# Binder variants against a YbaB/EbfC family protein

The target is a YbaB/EbfC family nucleoid-associated protein from Bacillota.

Target sequence: MFNMGMLMEQIQAEITALQNRLENTTFEGAAHEGKVKAWANGLQMLVALDVSPEIIRGLPPAELSEAVVAACNAALKQARLELNKEIARLTGGNLELGRYPNLD

Starting binder sequence: SNSLFSKGKPALVTEEEFQSAVDQARDFLDQAEEMAEESGDEEALEDVEFLKELLDYAEANPDDPNSFRLIIRIVVYAYEIAQAIENN

All structures and binding effects described here are computed by a prediction model, not measured in a laboratory.

## R69F

How does the starting binder, the initial baseline, respond when R69 in helix 3 becomes phenylalanine?

Result: R69F gives a far better predicted binder and becomes the baseline. R69 only grazes target I15 and Q19, whereas F69 lies against I15, L18, Q19 and L22. An aromatic ring probably suits this largely nonpolar helical surface better than a charged group does. The pose also shifts, bringing binder L54 against target M8 and taking binder R73 away from target M8 and I11.

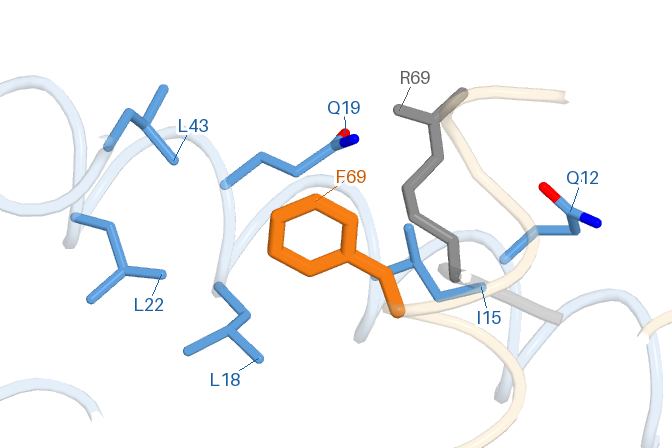
R69F near target I15, L18, Q19 and L22, with the old side chain gray, the new one orange and target residues blue. These views use one predicted model apiece and draw its polar contacts as dashes; some don't hold up in repeat predictions, and the text doesn't count them.

## E17Y

What happens when tyrosine replaces E17 in binder helix 1?

Result: E17Y ranks far lower than the baseline and is dropped. E17 forms a salt bridge with target R80. Y17 rests against target R80, L97 and P101 but cannot pair charges, and the backbone hydrogen bond of binder L12 moves from target R80 to Q44. The added packing apparently cannot replace the polar links to R80.

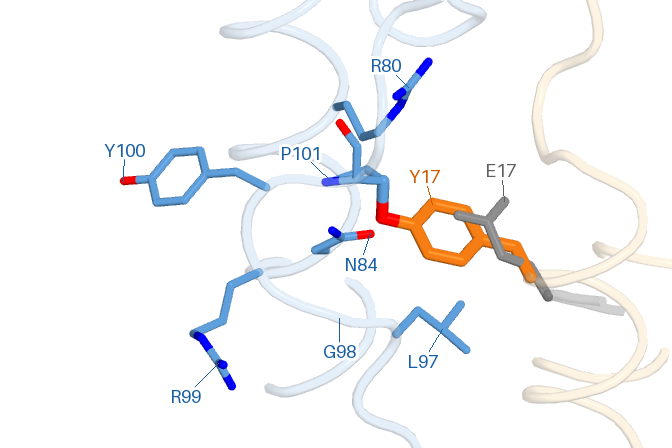
E17Y with target R80, L97 and P101.

## F69T

How does small, polar threonine compare with binder F69?

Result: Predicted affinity is much lower with F69T, so F69 stays. T69 still meets target I15 and L18 and hydrogen-bonds to Q19, but it does not reach L22. Binder L54 also leaves target M8. The hydrogen bond seems poor compensation for the ring's broad coverage.

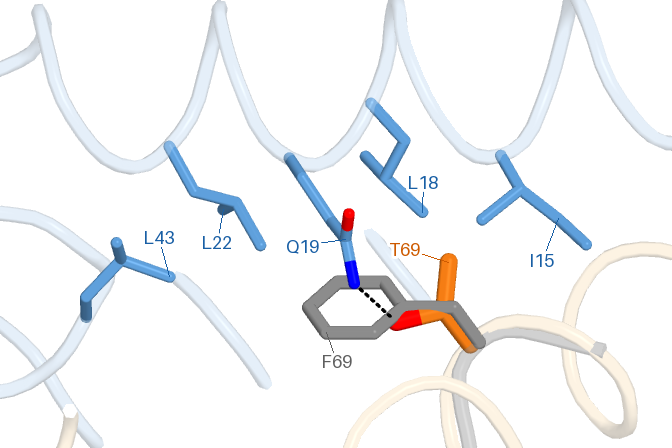
F69T with target I15, L18, Q19 and L22.

## F28Y

What does adding a hydroxyl to F28 in binder helix 1 do?

Result: F28Y is computed to be unfavorable and is not kept. Both rings lie against target N94, and Y28 adds a hydrogen bond to its backbone. Elsewhere, binder Y79 loses target T91 and G92, while binder I72 trades target L18 for L90. These losses may outweigh the local gain.

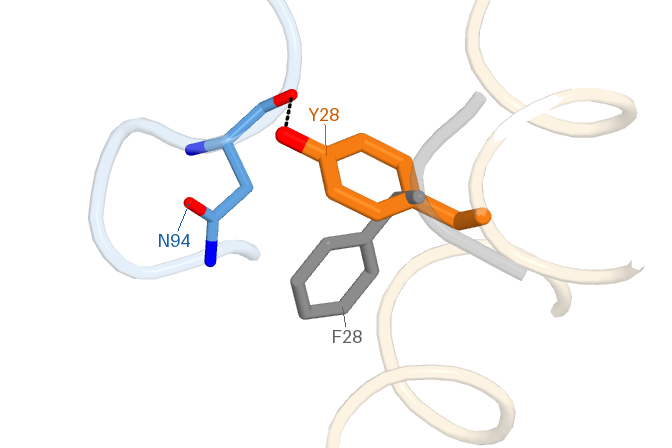
F28Y beside target N94.

## F69I

How does isoleucine, another hydrophobic residue, fare at binder position 69?

Result: F69I ranks far worse, leaving the baseline unchanged. I69 retains target I15 and Q19 but misses L18 and L22, and binder L12 loses its backbone hydrogen bond to target R80. Hydrophobicity alone appears insufficient here; reach and shape probably matter too.

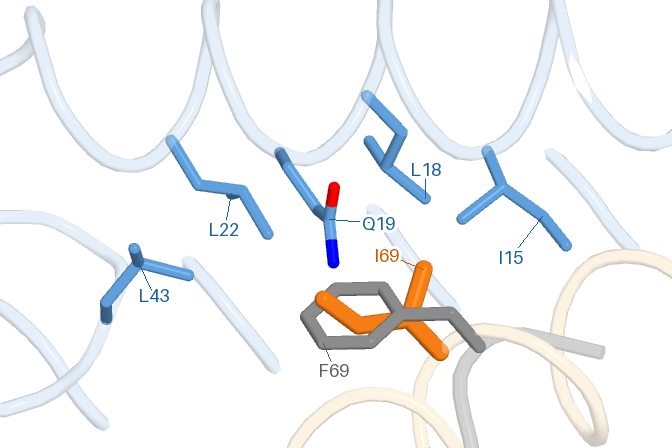
F69I with target I15, L18, Q19 and L22.

## I72L

What follows when I72 in binder helix 3 becomes its isomer, leucine?

Result: The I72L variant is a much poorer predicted binder and is set aside. I72 touches target L18 and I87, whereas L72 touches I87 and L95. Because the side chains are equal in size, the likely difference is branching, which may let isoleucine span the two helical target residues.

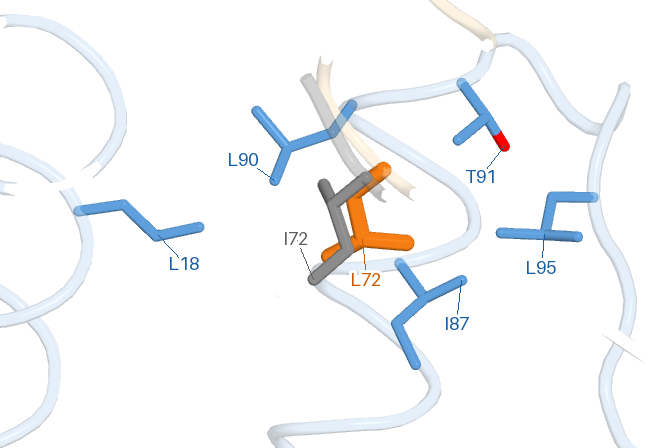
I72L with target L18, I87 and L95.

## K9R

Does it matter whether binder loop position 9 holds lysine or arginine?

Result: K9R ranks about level with the baseline, which keeps K9. Neither side chain makes a lasting contact with the target in this pose, so exchanging one positive group for another probably leaves the interface undisturbed.

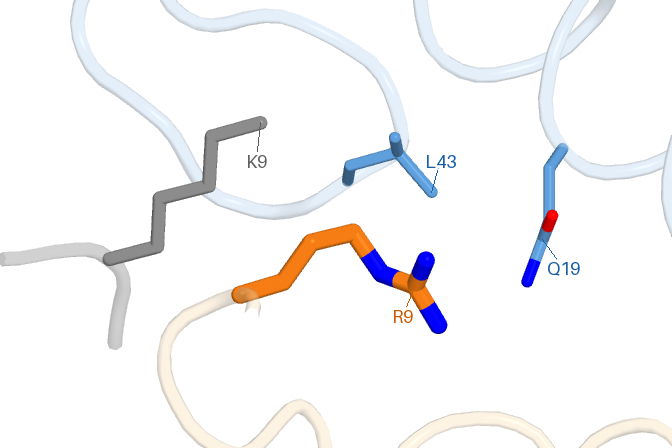
K9R near target Q19 and L43, with the old binder laid onto the new pose.

## F50Y, I72Q, R73K and V75A

What is the joint effect of F50Y in binder helix 2 and I72Q, R73K and V75A in helix 3?

Result: Together these edits are computed to be strongly unfavorable, and none is kept. The pose shifts. Y50 retains target M4 but loses L7 and M8, Q72 retains target I87 but loses L18, and A75 gives up valine's contacts with target T91, N94 and L95. K73 preserves the salt bridge to target E14 and adds a hydrogen bond to the backbone of L90. Lost nonpolar packing is a plausible cause, but no single edit can be blamed.

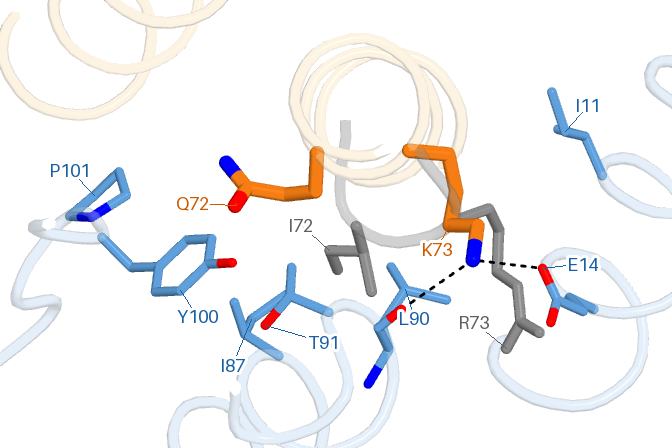
R73K and I72Q with target I11, E14, I87 and L90.

## F69L

Where does leucine at binder position 69 rank?

Result: F69L ranks lower than the baseline and is discarded. L69 covers target I15, L18 and Q19 but falls short of L22, and binder N66 loses its hydrogen bond to target Q19. The penalty is smaller than with isoleucine or threonine, perhaps because their branching next to the backbone suits a helix less well.

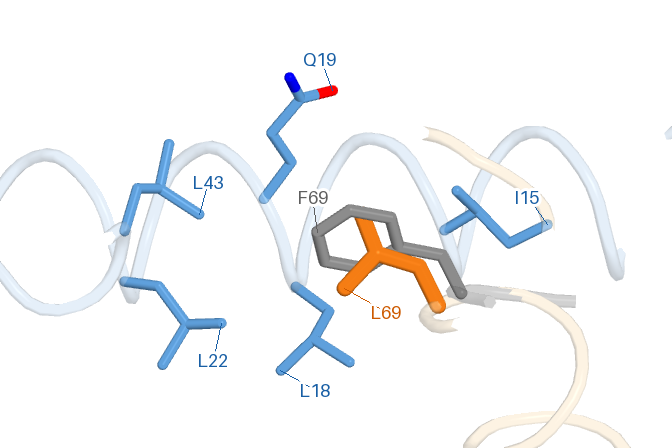
F69L with target I15, L18, Q19 and L22.

## R73M

What happens when uncharged methionine replaces R73 in binder helix 3?

Result: Predicted affinity is higher with R73M, which joins the baseline. R73 contacts target E14 and I15, forming a salt bridge with E14. M73 gives up the bridge, keeps both neighbors and adds target I11. A flexible nonpolar chain beside these isoleucines seems worth more than the charge pair.

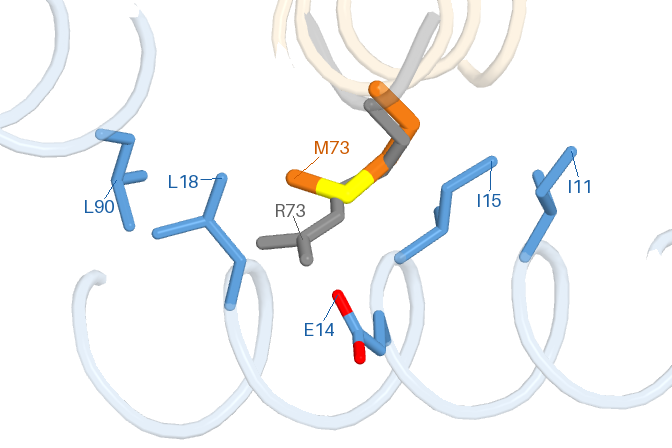
R73M with target I11, E14 and I15.

## F69S

With M73 in place, how does the binder respond to serine at position 69?

Result: F69S makes a poorer predicted binder, so F69 remains. S69 touches target I15 and hydrogen-bonds to Q19 but loses L18 and L22. Every alternative tried here lacks the L22 contact, suggesting that the ring's reach matters. Size alone does not explain the penalties, since serine costs less than threonine or isoleucine, although against a different baseline.

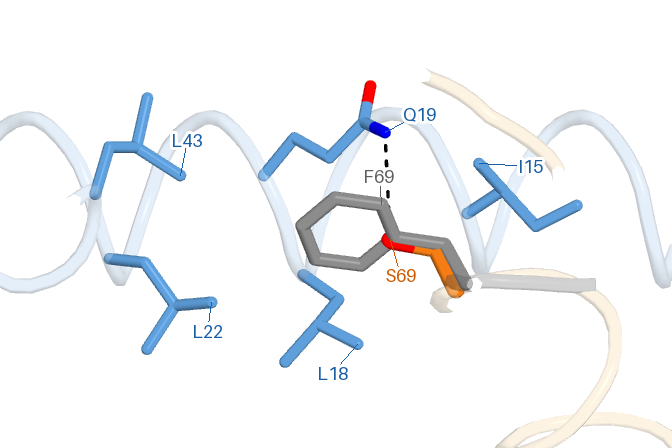
F69S with target I15, L18, Q19 and L22.

## E17L

How does leucine compare with E17 in binder helix 1?

Result: E17L ranks worse and is not adopted. The salt bridge to target R80 disappears, L17 finds no stable partner, and binder V76 loses target T91. Taken with E17Y, this suggests that the negative charge is what position 17 contributes.

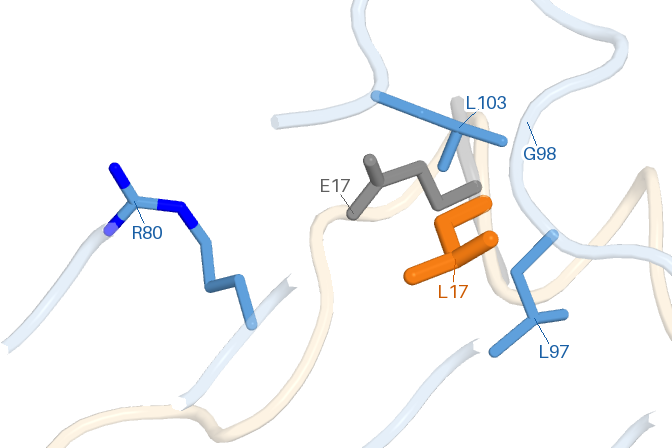
E17L with target R80 and L97.

## L12M, F28Y, E43D and V76T

What comes of combining binder edits L12M in a loop, F28Y in helix 1, E43D in helix 2 and V76T in helix 3?

Result: Predicted affinity is about the same with these edits, and the baseline stands. M12 keeps leucine's contacts with target L43, Q44 and L83, and Y28 stays on target N94. D43 settles against target M1, which E43 only brushes. T76 holds target L90 but loses T91, while binder Y77 loses target Q10 and I11. The contacts do not explain why F28Y, unfavorable alone, brings no net cost in this group.

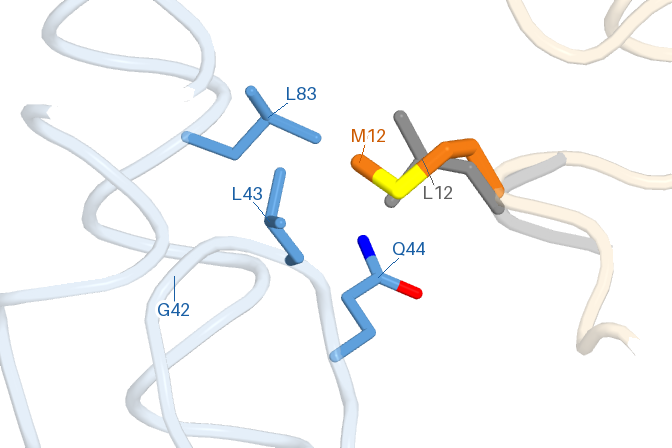
L12M with target L43, Q44 and L83.

## K9G, E46K, D47K and E80R

How does the binder fare with K9G in a loop and the charge reversals E46K and D47K in helix 2 and E80R in helix 3?

Result: This variant ranks higher, and all four edits enter the baseline. None of the old side chains has a persistent target contact. Now binder R80 forms a salt bridge with target E14, K47 rests on target F2, and G9 and K46 skim target M45 and M4, respectively. Binder M73 also gains target L18, and binder Y77 gains packing against target E14. Any of these changes may contribute, and this variant cannot separate them.

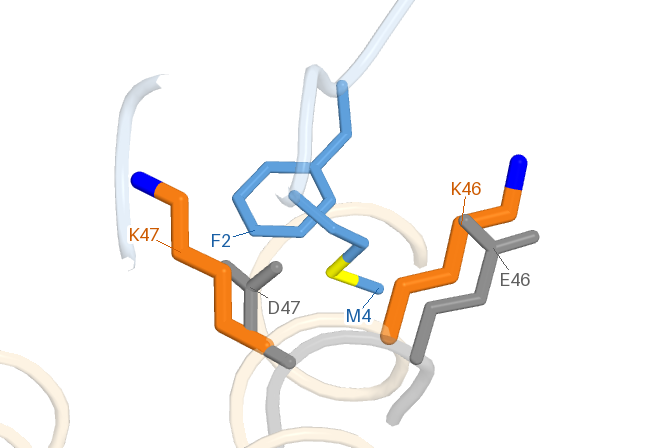
D47K and E46K with target F2 and M4.

## V75I

What does lengthening V75 in binder helix 3 by one carbon do?

Result: With V75I, predicted affinity is lower, so V75 is retained. Both residues meet target T91, N94 and L95, but binder I72 now loses target L18. The extra bulk finds no new partner and may disturb the fit nearby.

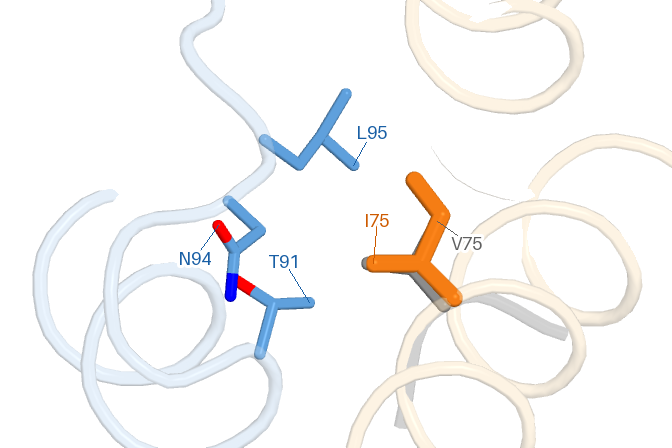
V75I with target T91, N94 and L95.

## R80H

What happens when histidine replaces the binder's R80 in helix 3?

Result: R80H leaves the ranking essentially unchanged, and the baseline keeps arginine. H80 loses the salt bridge to target E14 and makes no lasting contact in its place. That bridge therefore seems dispensable, and is unlikely to account by itself for the gain of the group that introduced it.

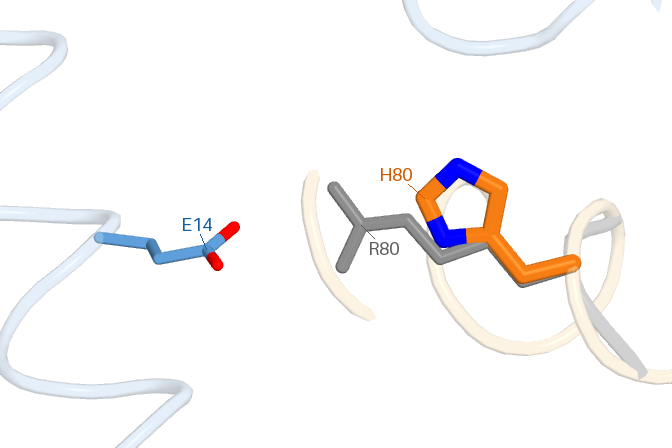
Binder R80H beside target E14.

## A21M, K47L, Y77H and Y79L

Where does a variant with A21M in binder helix 1, K47L in helix 2, and Y77H and Y79L in helix 3 rank?

Result: The combination is computed to be roughly neutral and is not carried forward. M21 lies against target L95 and L97, where A21 only grazes L95, and L47 adds target M4 to F2. H77 keeps the hydrogen bond to target E14 while trading L7 for Q10, and L79 loses target G92. Binder L12, F68 and F69 lose target L83, L97 and L22, respectively. Gains and losses may cancel.

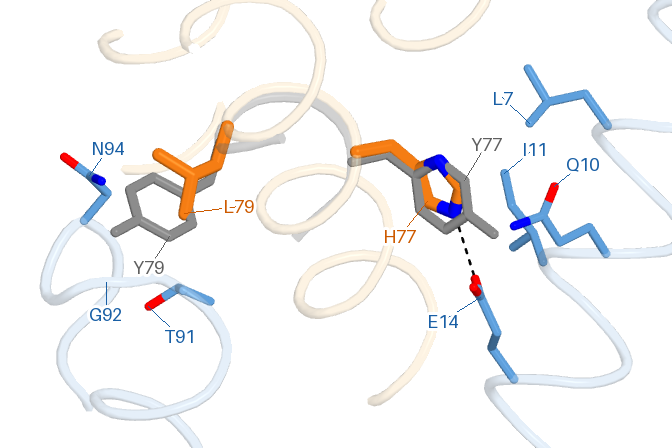
Y77H and Y79L with target Q10, I11, E14, T91 and G92.

## The final design

The best design overall carries K9G, E46K, D47K, R69F, R73M and E80R, and is a far better predicted binder than the start.

Final binder sequence: SNSLFSKGGPALVTEEEFQSAVDQARDFLDQAEEMAEESGDEEALKKVEFLKELLDYAEANPDDPNSFFLIIMIVVYAYRIAQAIENN

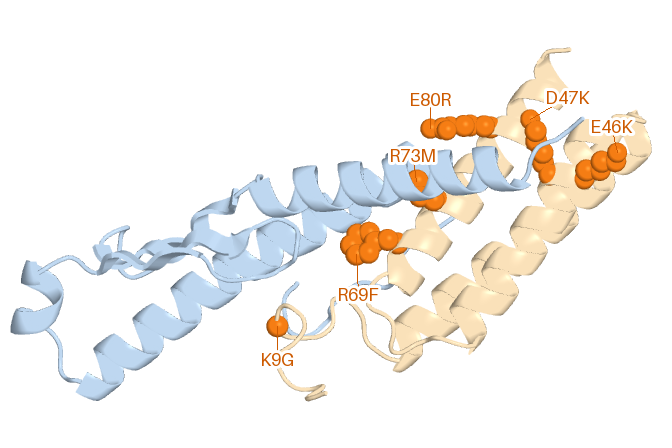
The final complex, with the target pale blue, the binder pale orange and side chains that differ from the start as orange spheres.

## What this target wants from a binder

The predictions favor a largely nonpolar face on binder helix 3. Position 69 does best with phenylalanine, spanning target I15, L18, Q19 and L22. Methionine is preferred to arginine at 73, beside target I11 and I15. Exact shape appears to matter for I72, against target L18 and I87, and for V75, against target T91, N94 and L95.

Around this core, the predictions favor glutamate at binder position 17, paired with target R80. The modelled interface also places binder L12 against target L43, Q44 and L83, binder F28 against target N94, and binder F50 against target M4, L7 and M8.

The edits to avoid, by these predictions, are those that replace the ring at 69, remove the charge at 17, or reshape 72 or 75, even conservatively. A new hydrogen bond at 28 or 69 does not raise predicted affinity when it comes with lost packing.